A lone tryptophan, on a strand near a loop rich in histidine, proline and tyrosine rings, is the landmark of this site on CutA, a bacterial divalent-cation tolerance protein.

Target sequence: MTRVPEPAAPTATEDHVVVVLCTAPSREVAAALAEGAVRARLAACVNLVEGVRSFYMWDGALCDELEVQLVLKTTRAHAPALSAHLAHAHPYDVPEVLVLDTDPVSSSAAYQRFVRDGVG

Starting minibinder, 89 residues: GRELDELYEALKKAPEDERYELAKEFLRKEGKKSHRSRESAGFVFVMLVNENPTAESYDRAERILRSDLGDPELAARFIRRIEEIREAQ

Computed backbone of the complex, before any changes:
Amino acid sequence: MTRVPEPAAPTATEDHVVVVLCTAPSREVAAALAEGAVRARLAACVNLVEGVRSFYMWDGALCDELEVQLVLKTTRAHAPALSAHLAHAHPYDVPEVLVLDTDPVSSSAAYQRFVRDGVG
Amino acid sequence: GRELDELYEALKKAPEDERYELAKEFLRKEGKKSHRSRESAGFVFVMLVNENPTAESYDRAERILRSDLGDPELAARFIRRIEEIREAQ
């Protein structure tokens, strides 16, 4: 008896916890981005780190700016939607949005469950 | 930046009817120093509308963005964001 192929399920890595880094030009903008991401269930938790001094080249000029770093926790499955949400909601046309993997073996199992339960 | 954070603190303390003039003055003084500053200064109007979404707020923010931002495509992007806020009401 041959089993009918089912649609491919998301891989185990789709529930994998990832960290997203994003910077904002002010405390108020960072808070708005954080609130929006959590309310949309695209991130389970967002840390805001103030006092970040960013150096970068833009339009041929060296920039030196105070910014706020967002550290967002989500899953690999939701990271594309979170990234799109941040880019849409952000004042910058090209904001920093970077996705970093985590180690599922060494990371807190309970916290990983919290993240998975907080999104979708 | 420091100037933008100071603007947001001032906006919290200002009477509602003065907030758009404060944001417009910031745009004229600070917002055109770089593309990033223009983006940040223009976005203040999206934030003000989101805080108090009324017919008057949509019209005022859109007029200022069209007349003062100095970048029509950027203004259109922020105006689309304001239209989304309006539609969500």

All structures and effects on binding come from a computer model's assessment of the interface, with nothing measured. Each candidate makes swaps in the parent sequence, the best design so far. Residues belong to the binder unless marked as the target's.

## Candidate 1

How do L4H, K12N, R81S and E84Y affect the starting design?

They are predicted to impair binding severely. H4 only grazes target P25 and S26, where leucine packed, and N12 loses the salt bridge to target E28. S81 gives up arginine's hydrogen bonds to the backbone of target H88 and A89, while Y84 trades a hydrogen bond to that histidine for packing. Any of these losses could contribute.

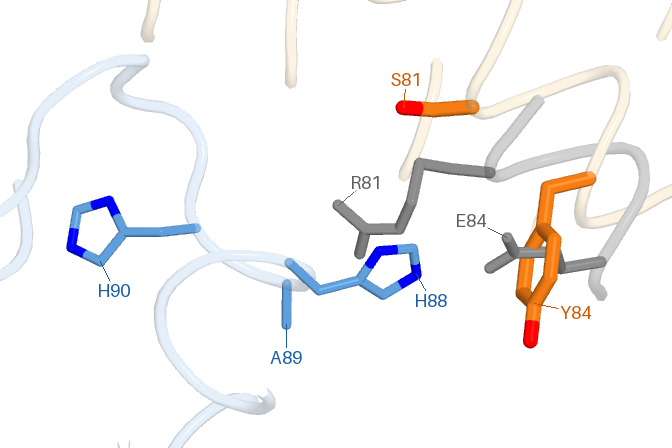
R81S and E84Y near target H88, A89 and H90, with old side chains gray, new ones orange and target residues blue. Here and below, any dashes link polar atoms that lie close in one sampled model; the discussion ignores those that don't recur across predictions.

## Candidate 2

What follows from M47Y, A76R, I79A and R81Y?

The candidate ranks far lower. Y47 keeps methionine's contact with target E28 but not A32, and Y81 retains only the bond to the backbone of target H88. Positions 76 and 79 have no lasting target contact, so any effect there may come through the binder's fold.

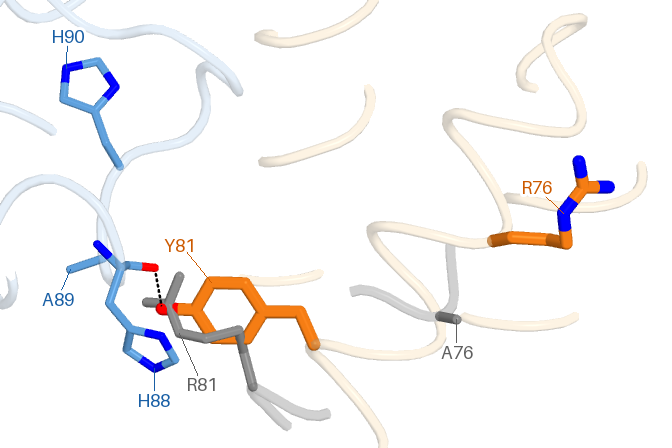
R81Y and A76R, shown with target H88, A89 and H90.

## Candidate 3

Do D5V, E39N, F43S and M47K help or hinder?

They are expected to reduce affinity sharply, and the binder can no longer be placed reliably. In the parent sequence, D5 and E39 bond to the target backbone, F43 lies against target V29, A89 and P91, and M47 meets target E28 and A32. Replacing those last two nonpolar side chains with polar ones is one plausible cause.

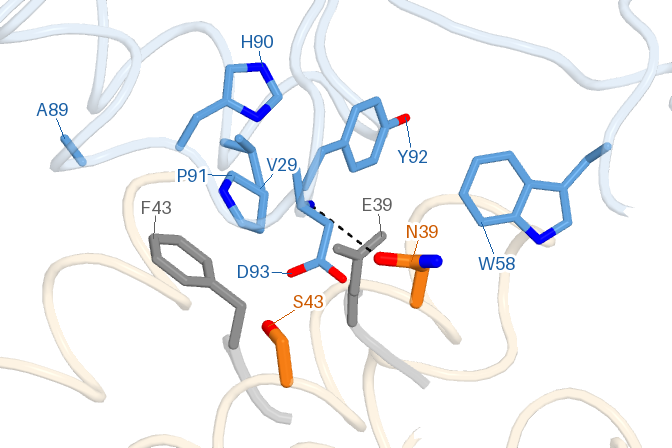
E39N and F43S with target V29, A89, P91, Y92 and D93.

## Candidate 4

Where does a design with D5T, E9Q, F78K and E84D rank?

Far lower than the parent sequence. T5 loses the bond to the backbone of target R27, Q9 loses the salt bridge to that arginine, and the shorter D84 no longer holds target H88. K78 gains a hydrogen bond to the backbone of target P91, apparently too little to compensate.

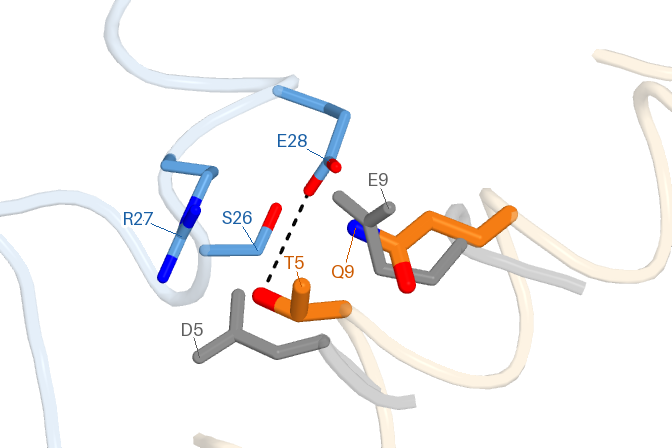
D5T and E9Q beside target S26, R27 and E28.

## Candidate 5

What happens with R2T, L4Q, D5L and E39L?

Predicted binding is badly impaired, and no dependable arrangement of the complex emerges. R2 had no regular partner, but L4 rested on target P25 and S26, while D5 and E39 bonded to the backbone of target R27 and D93. Leucine side chains cannot make such bonds, which may be part of the reason.

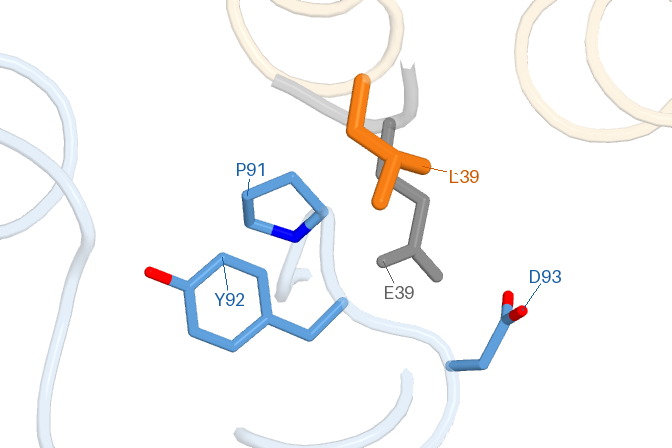
E39L with target P91, Y92 and D93.

## Candidate 6

What does F43Y do by itself?

It is predicted to improve binding and enters the parent sequence. The ring still lies against target V29, A89 and P91, and now the residue also hydrogen-bonds to the backbone of target A89. Tyrosine probably suits this patch because its hydroxyl adds a polar link without sacrificing phenylalanine's fit.

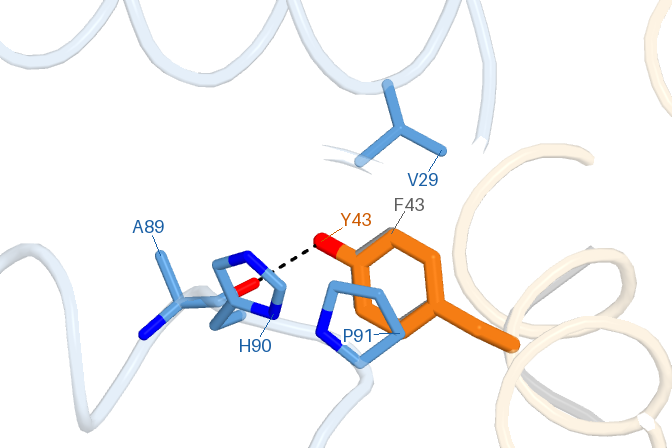
F43Y among target V29, A89, H90 and P91.

## Candidate 7

How does the single swap M47L fare?

It ranks far lower. Methionine packed against target E28 and A32, whereas leucine merely brushes target V29. Both side chains are hydrophobic, so the difference likely lies in methionine's longer, unbranched reach.

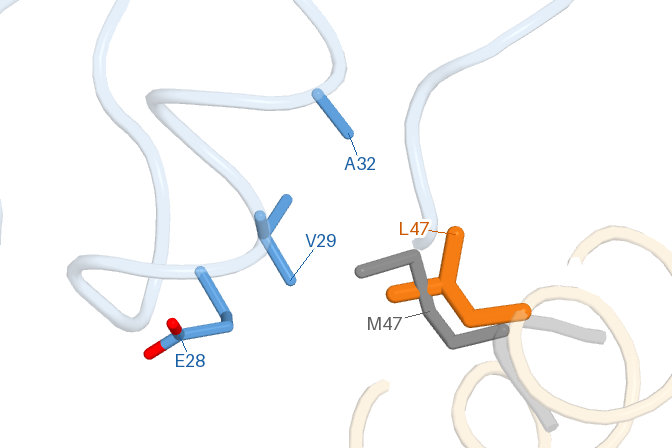
M47L beside target E28, V29 and A32.

## Candidate 8

What is the effect of combining E39K, S40D, Y43L and R77F?

Expected affinity is greatly reduced. L43 loses contact with target P91 and the bond to target A89. F77 rests on target H90 and P91 without arginine's backbone bonds. K39 shifts its backbone bond from target D93 to P91, and D40 stays against target P25. Lost anchoring along this target loop seems to outweigh several new polar contacts from R36.

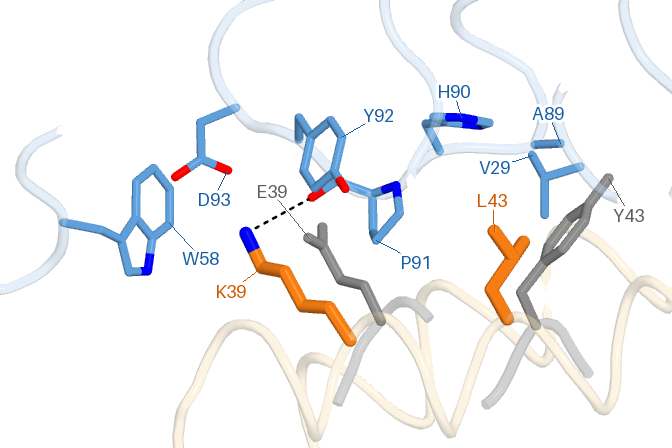
Y43L and E39K with target V29, A89, P91, Y92 and D93.

## Candidate 9

How do G1M, D5Y and Y43W change the prediction?

The trio is predicted to impair binding strongly. W43 covers target A89, H90 and P91 but loses target V29 and tyrosine's hydrogen bond. M1 keeps the backbone bond to target L66 but not P25, and Y5 still bonds to target R27, without aspartate's salt bridge. The added bulk may fit poorly at any of the three positions.

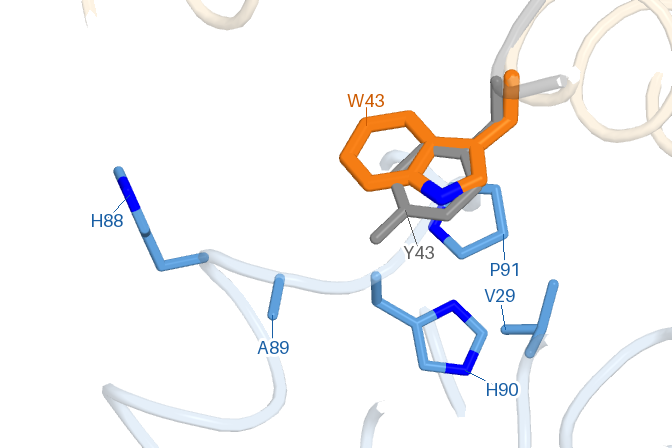
Y43W among target V29, A89, H90 and P91.

## Candidate 10

Which way does L4W move the design?

It ranks much lower. Leucine sat against target P25 and S26, which tryptophan hardly meets, and D5, K12 and M47 each lose some packing too. This suggests that the large ring disturbs the seating of the binder.

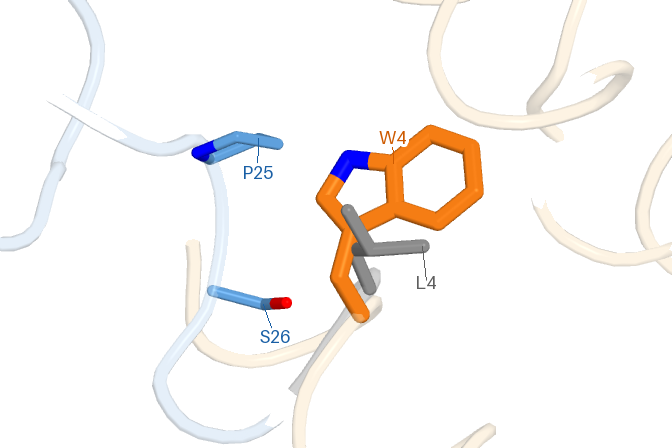
L4W next to target P25 and S26.

## Candidate 11

What comes of R36L, R77H and E84L?

A large reduction in affinity is expected, with the binder's position left uncertain. Previously R36 bonded to the backbone of target V94, R77 to that of target H90 and P91, and E84 to target H88. Shorter or nonpolar replacements probably cannot sustain this network.

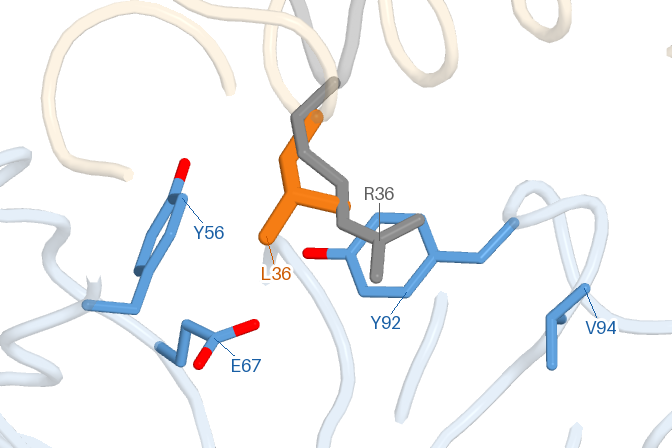
R36L with target Y56, E67, Y92 and V94.

## Candidate 12

Do D5N, R19K and E39Q help or hinder?

They are predicted to improve binding, and all three are carried forward. N5 gives up a salt bridge to target R27 but preserves the packing and backbone bond. Q39 stays on target Y92 and hydrogen-bonds to target D93, as H35 now does, while K19 remains off the interface. Removing a negative charge near that aspartate may help, though no swap is tested alone.

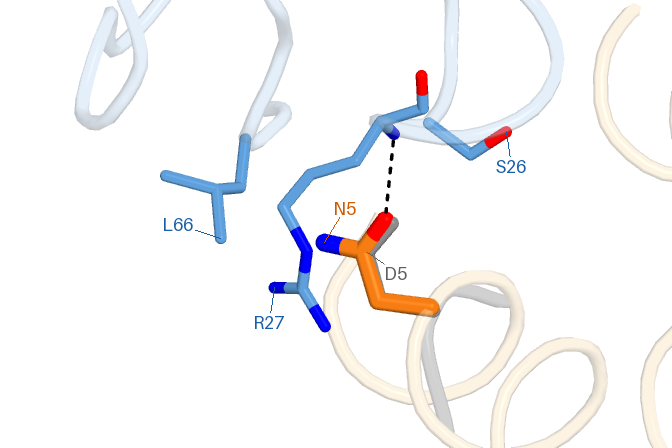
D5N with target S26, R27 and L66.

## Candidate 13

What does N5K do on its own?

It ranks lower. Asparagine packed against target S26 and R27 and bonded to the latter's backbone, but lysine finds no stable contact. E9 also loses its salt bridge to target R27. A long, positive side chain is probably unwelcome beside that arginine.

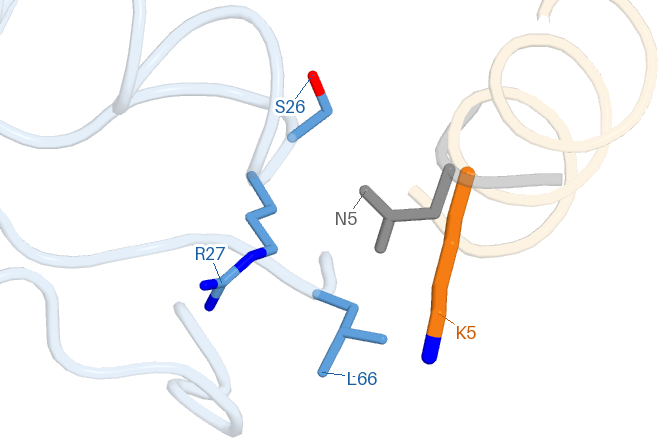
N5K with target S26, R27 and L66.

## Candidate 14

How do G1S, Y8Q, H35R and R81L fare together?

They are expected to enhance affinity and join the parent sequence. S1 preserves the backbone bonds to target P25 and L66. Q8 exchanges some ring packing for a hydrogen bond to target S26, and R35 leaves target W58 while forming a salt bridge with target D93. L81 loses arginine's backbone bonds but still leans on target H88. The new polar contacts may explain the gain, but their shares cannot be separated.

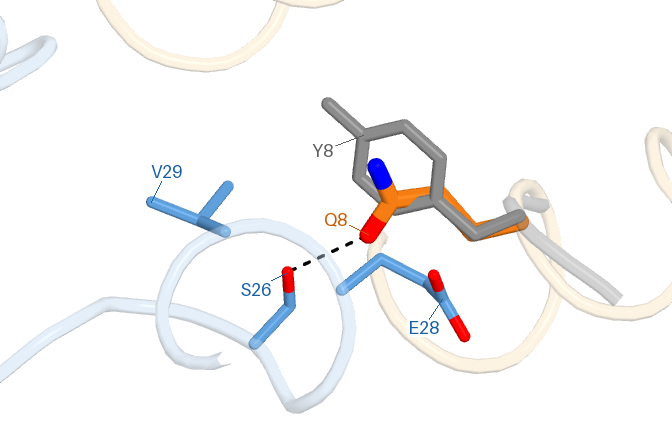
Y8Q beside target S26, E28 and V29.

## Candidate 15

Where do K12L, R35H, Y43M and E84N leave the design?

It ranks far lower. Positions 12 and 35 lose their salt bridges to target E28 and D93, although H35 hydrogen-bonds to the latter and regains target W58. M43 retains only target P91 from tyrosine's partners, and N84 scarcely reaches target H88. These scattered losses may add up.

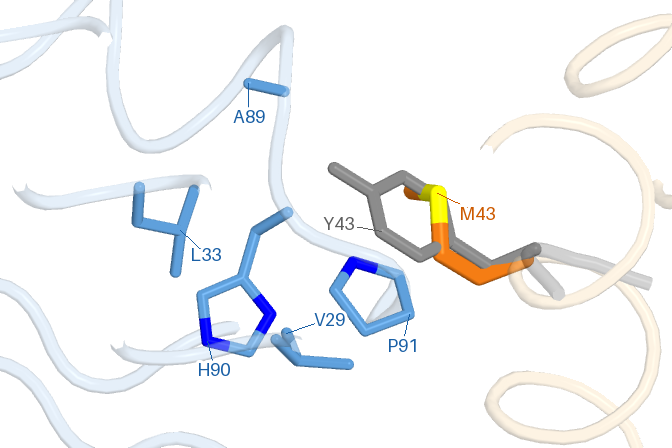
Y43M among target V29, L33, A89 and P91.

## Candidate 16

What is predicted for R2I, N5F and R36Y?

Binding is predicted to be heavily impaired, and the complex is too uncertain for new contacts to be read. R2 only skimmed target L66, whereas N5 and R36 bonded to the backbone of target R27 and V94. Aromatic rings may be unable to reproduce those links.

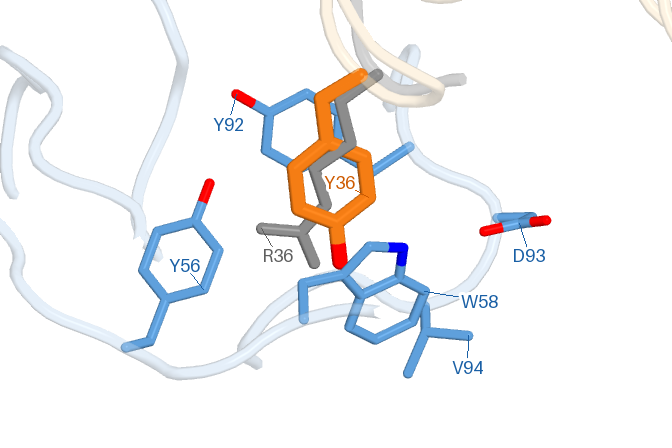
R36Y with target Y56, W58, Y92 and V94.

## Candidate 17

How does a design carrying R35H, R36I and M47K compare?

It ranks much lower. I36 touches target Y56 and Y92 but lacks the bond to the backbone of target V94, and H35 replaces the salt bridge to target D93 with a hydrogen bond. K47 trades packing for a salt bridge to target E28 while K12 loses its own, suggesting that the lysines compete.

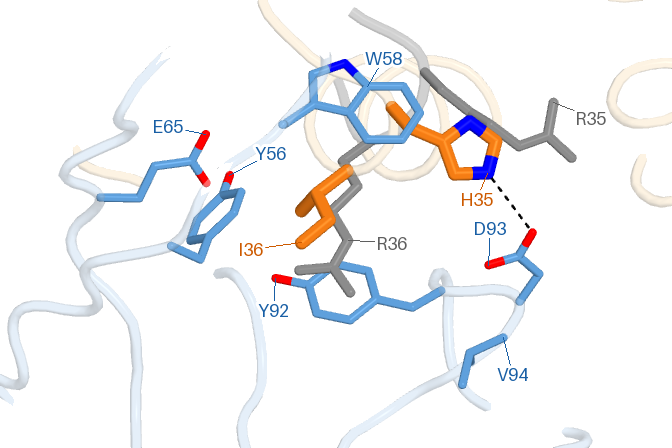
R36I and R35H near target Y56, W58, Y92, D93 and V94.

## Candidate 18

What results from K12Q, R35E, R36I and Q39E?

The set is expected to reduce affinity greatly. Q12 holds target E28 by a hydrogen bond instead of a salt bridge. I36 packs among target Y56, W58 and Y92 but again lacks the backbone bond. E35 loses the salt bridge to target D93, and although E39 bonds to that residue's backbone, two added acids nearby probably bring repulsion.

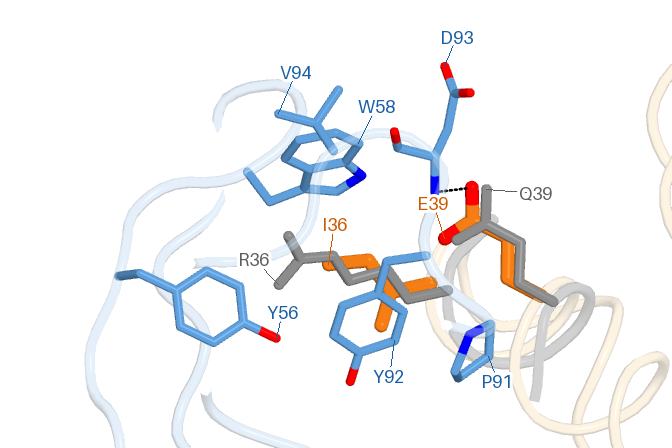
R36I and Q39E near target Y56, W58, Y92 and D93.

## What CutA wants from a binder

Candidate 14 is the best design and ranks far higher than the start. It carries G1S, D5N, Y8Q, R19K, H35R, E39Q, F43Y and R81L.

Final sequence: SRELNELQEALKKAPEDEKYELAKEFLRKEGKKSRRSRQSAGYVFVMLVNENPTAESYDRAERILRSDLGDPELAARFIRLIEEIREAQ

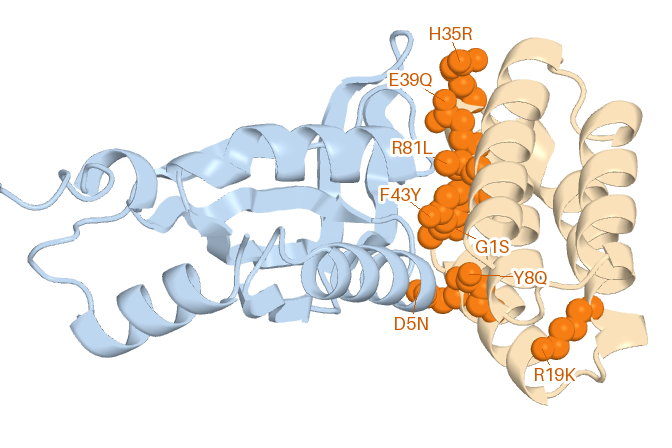
The final complex, with the target pale blue, the binder pale orange and side chains that differ from the start as orange spheres.

The clearest predicted preferences come from single swaps. They favor tyrosine at 43, combining ring packing with a bond to the backbone of target A89, flexible methionine at 47, and moderately sized leucine at 4. At position 5, a short polar residue that bonds to the backbone of target R27 is favored over lysine.

Grouped swaps give less certain guidance. The predictions favor complementary charges, with E9 facing target R27, K12 facing target E28, and R35 facing target D93 alongside neutral Q39. They also favor arginines at 36 and 77 that reach the target backbone, with Q8 bonding to target S26 and E84 to target H88. They argue against extra bulk at 4, shorter reach at 47, added acids near target D93, and losing the backbone bonds at 36 and 43.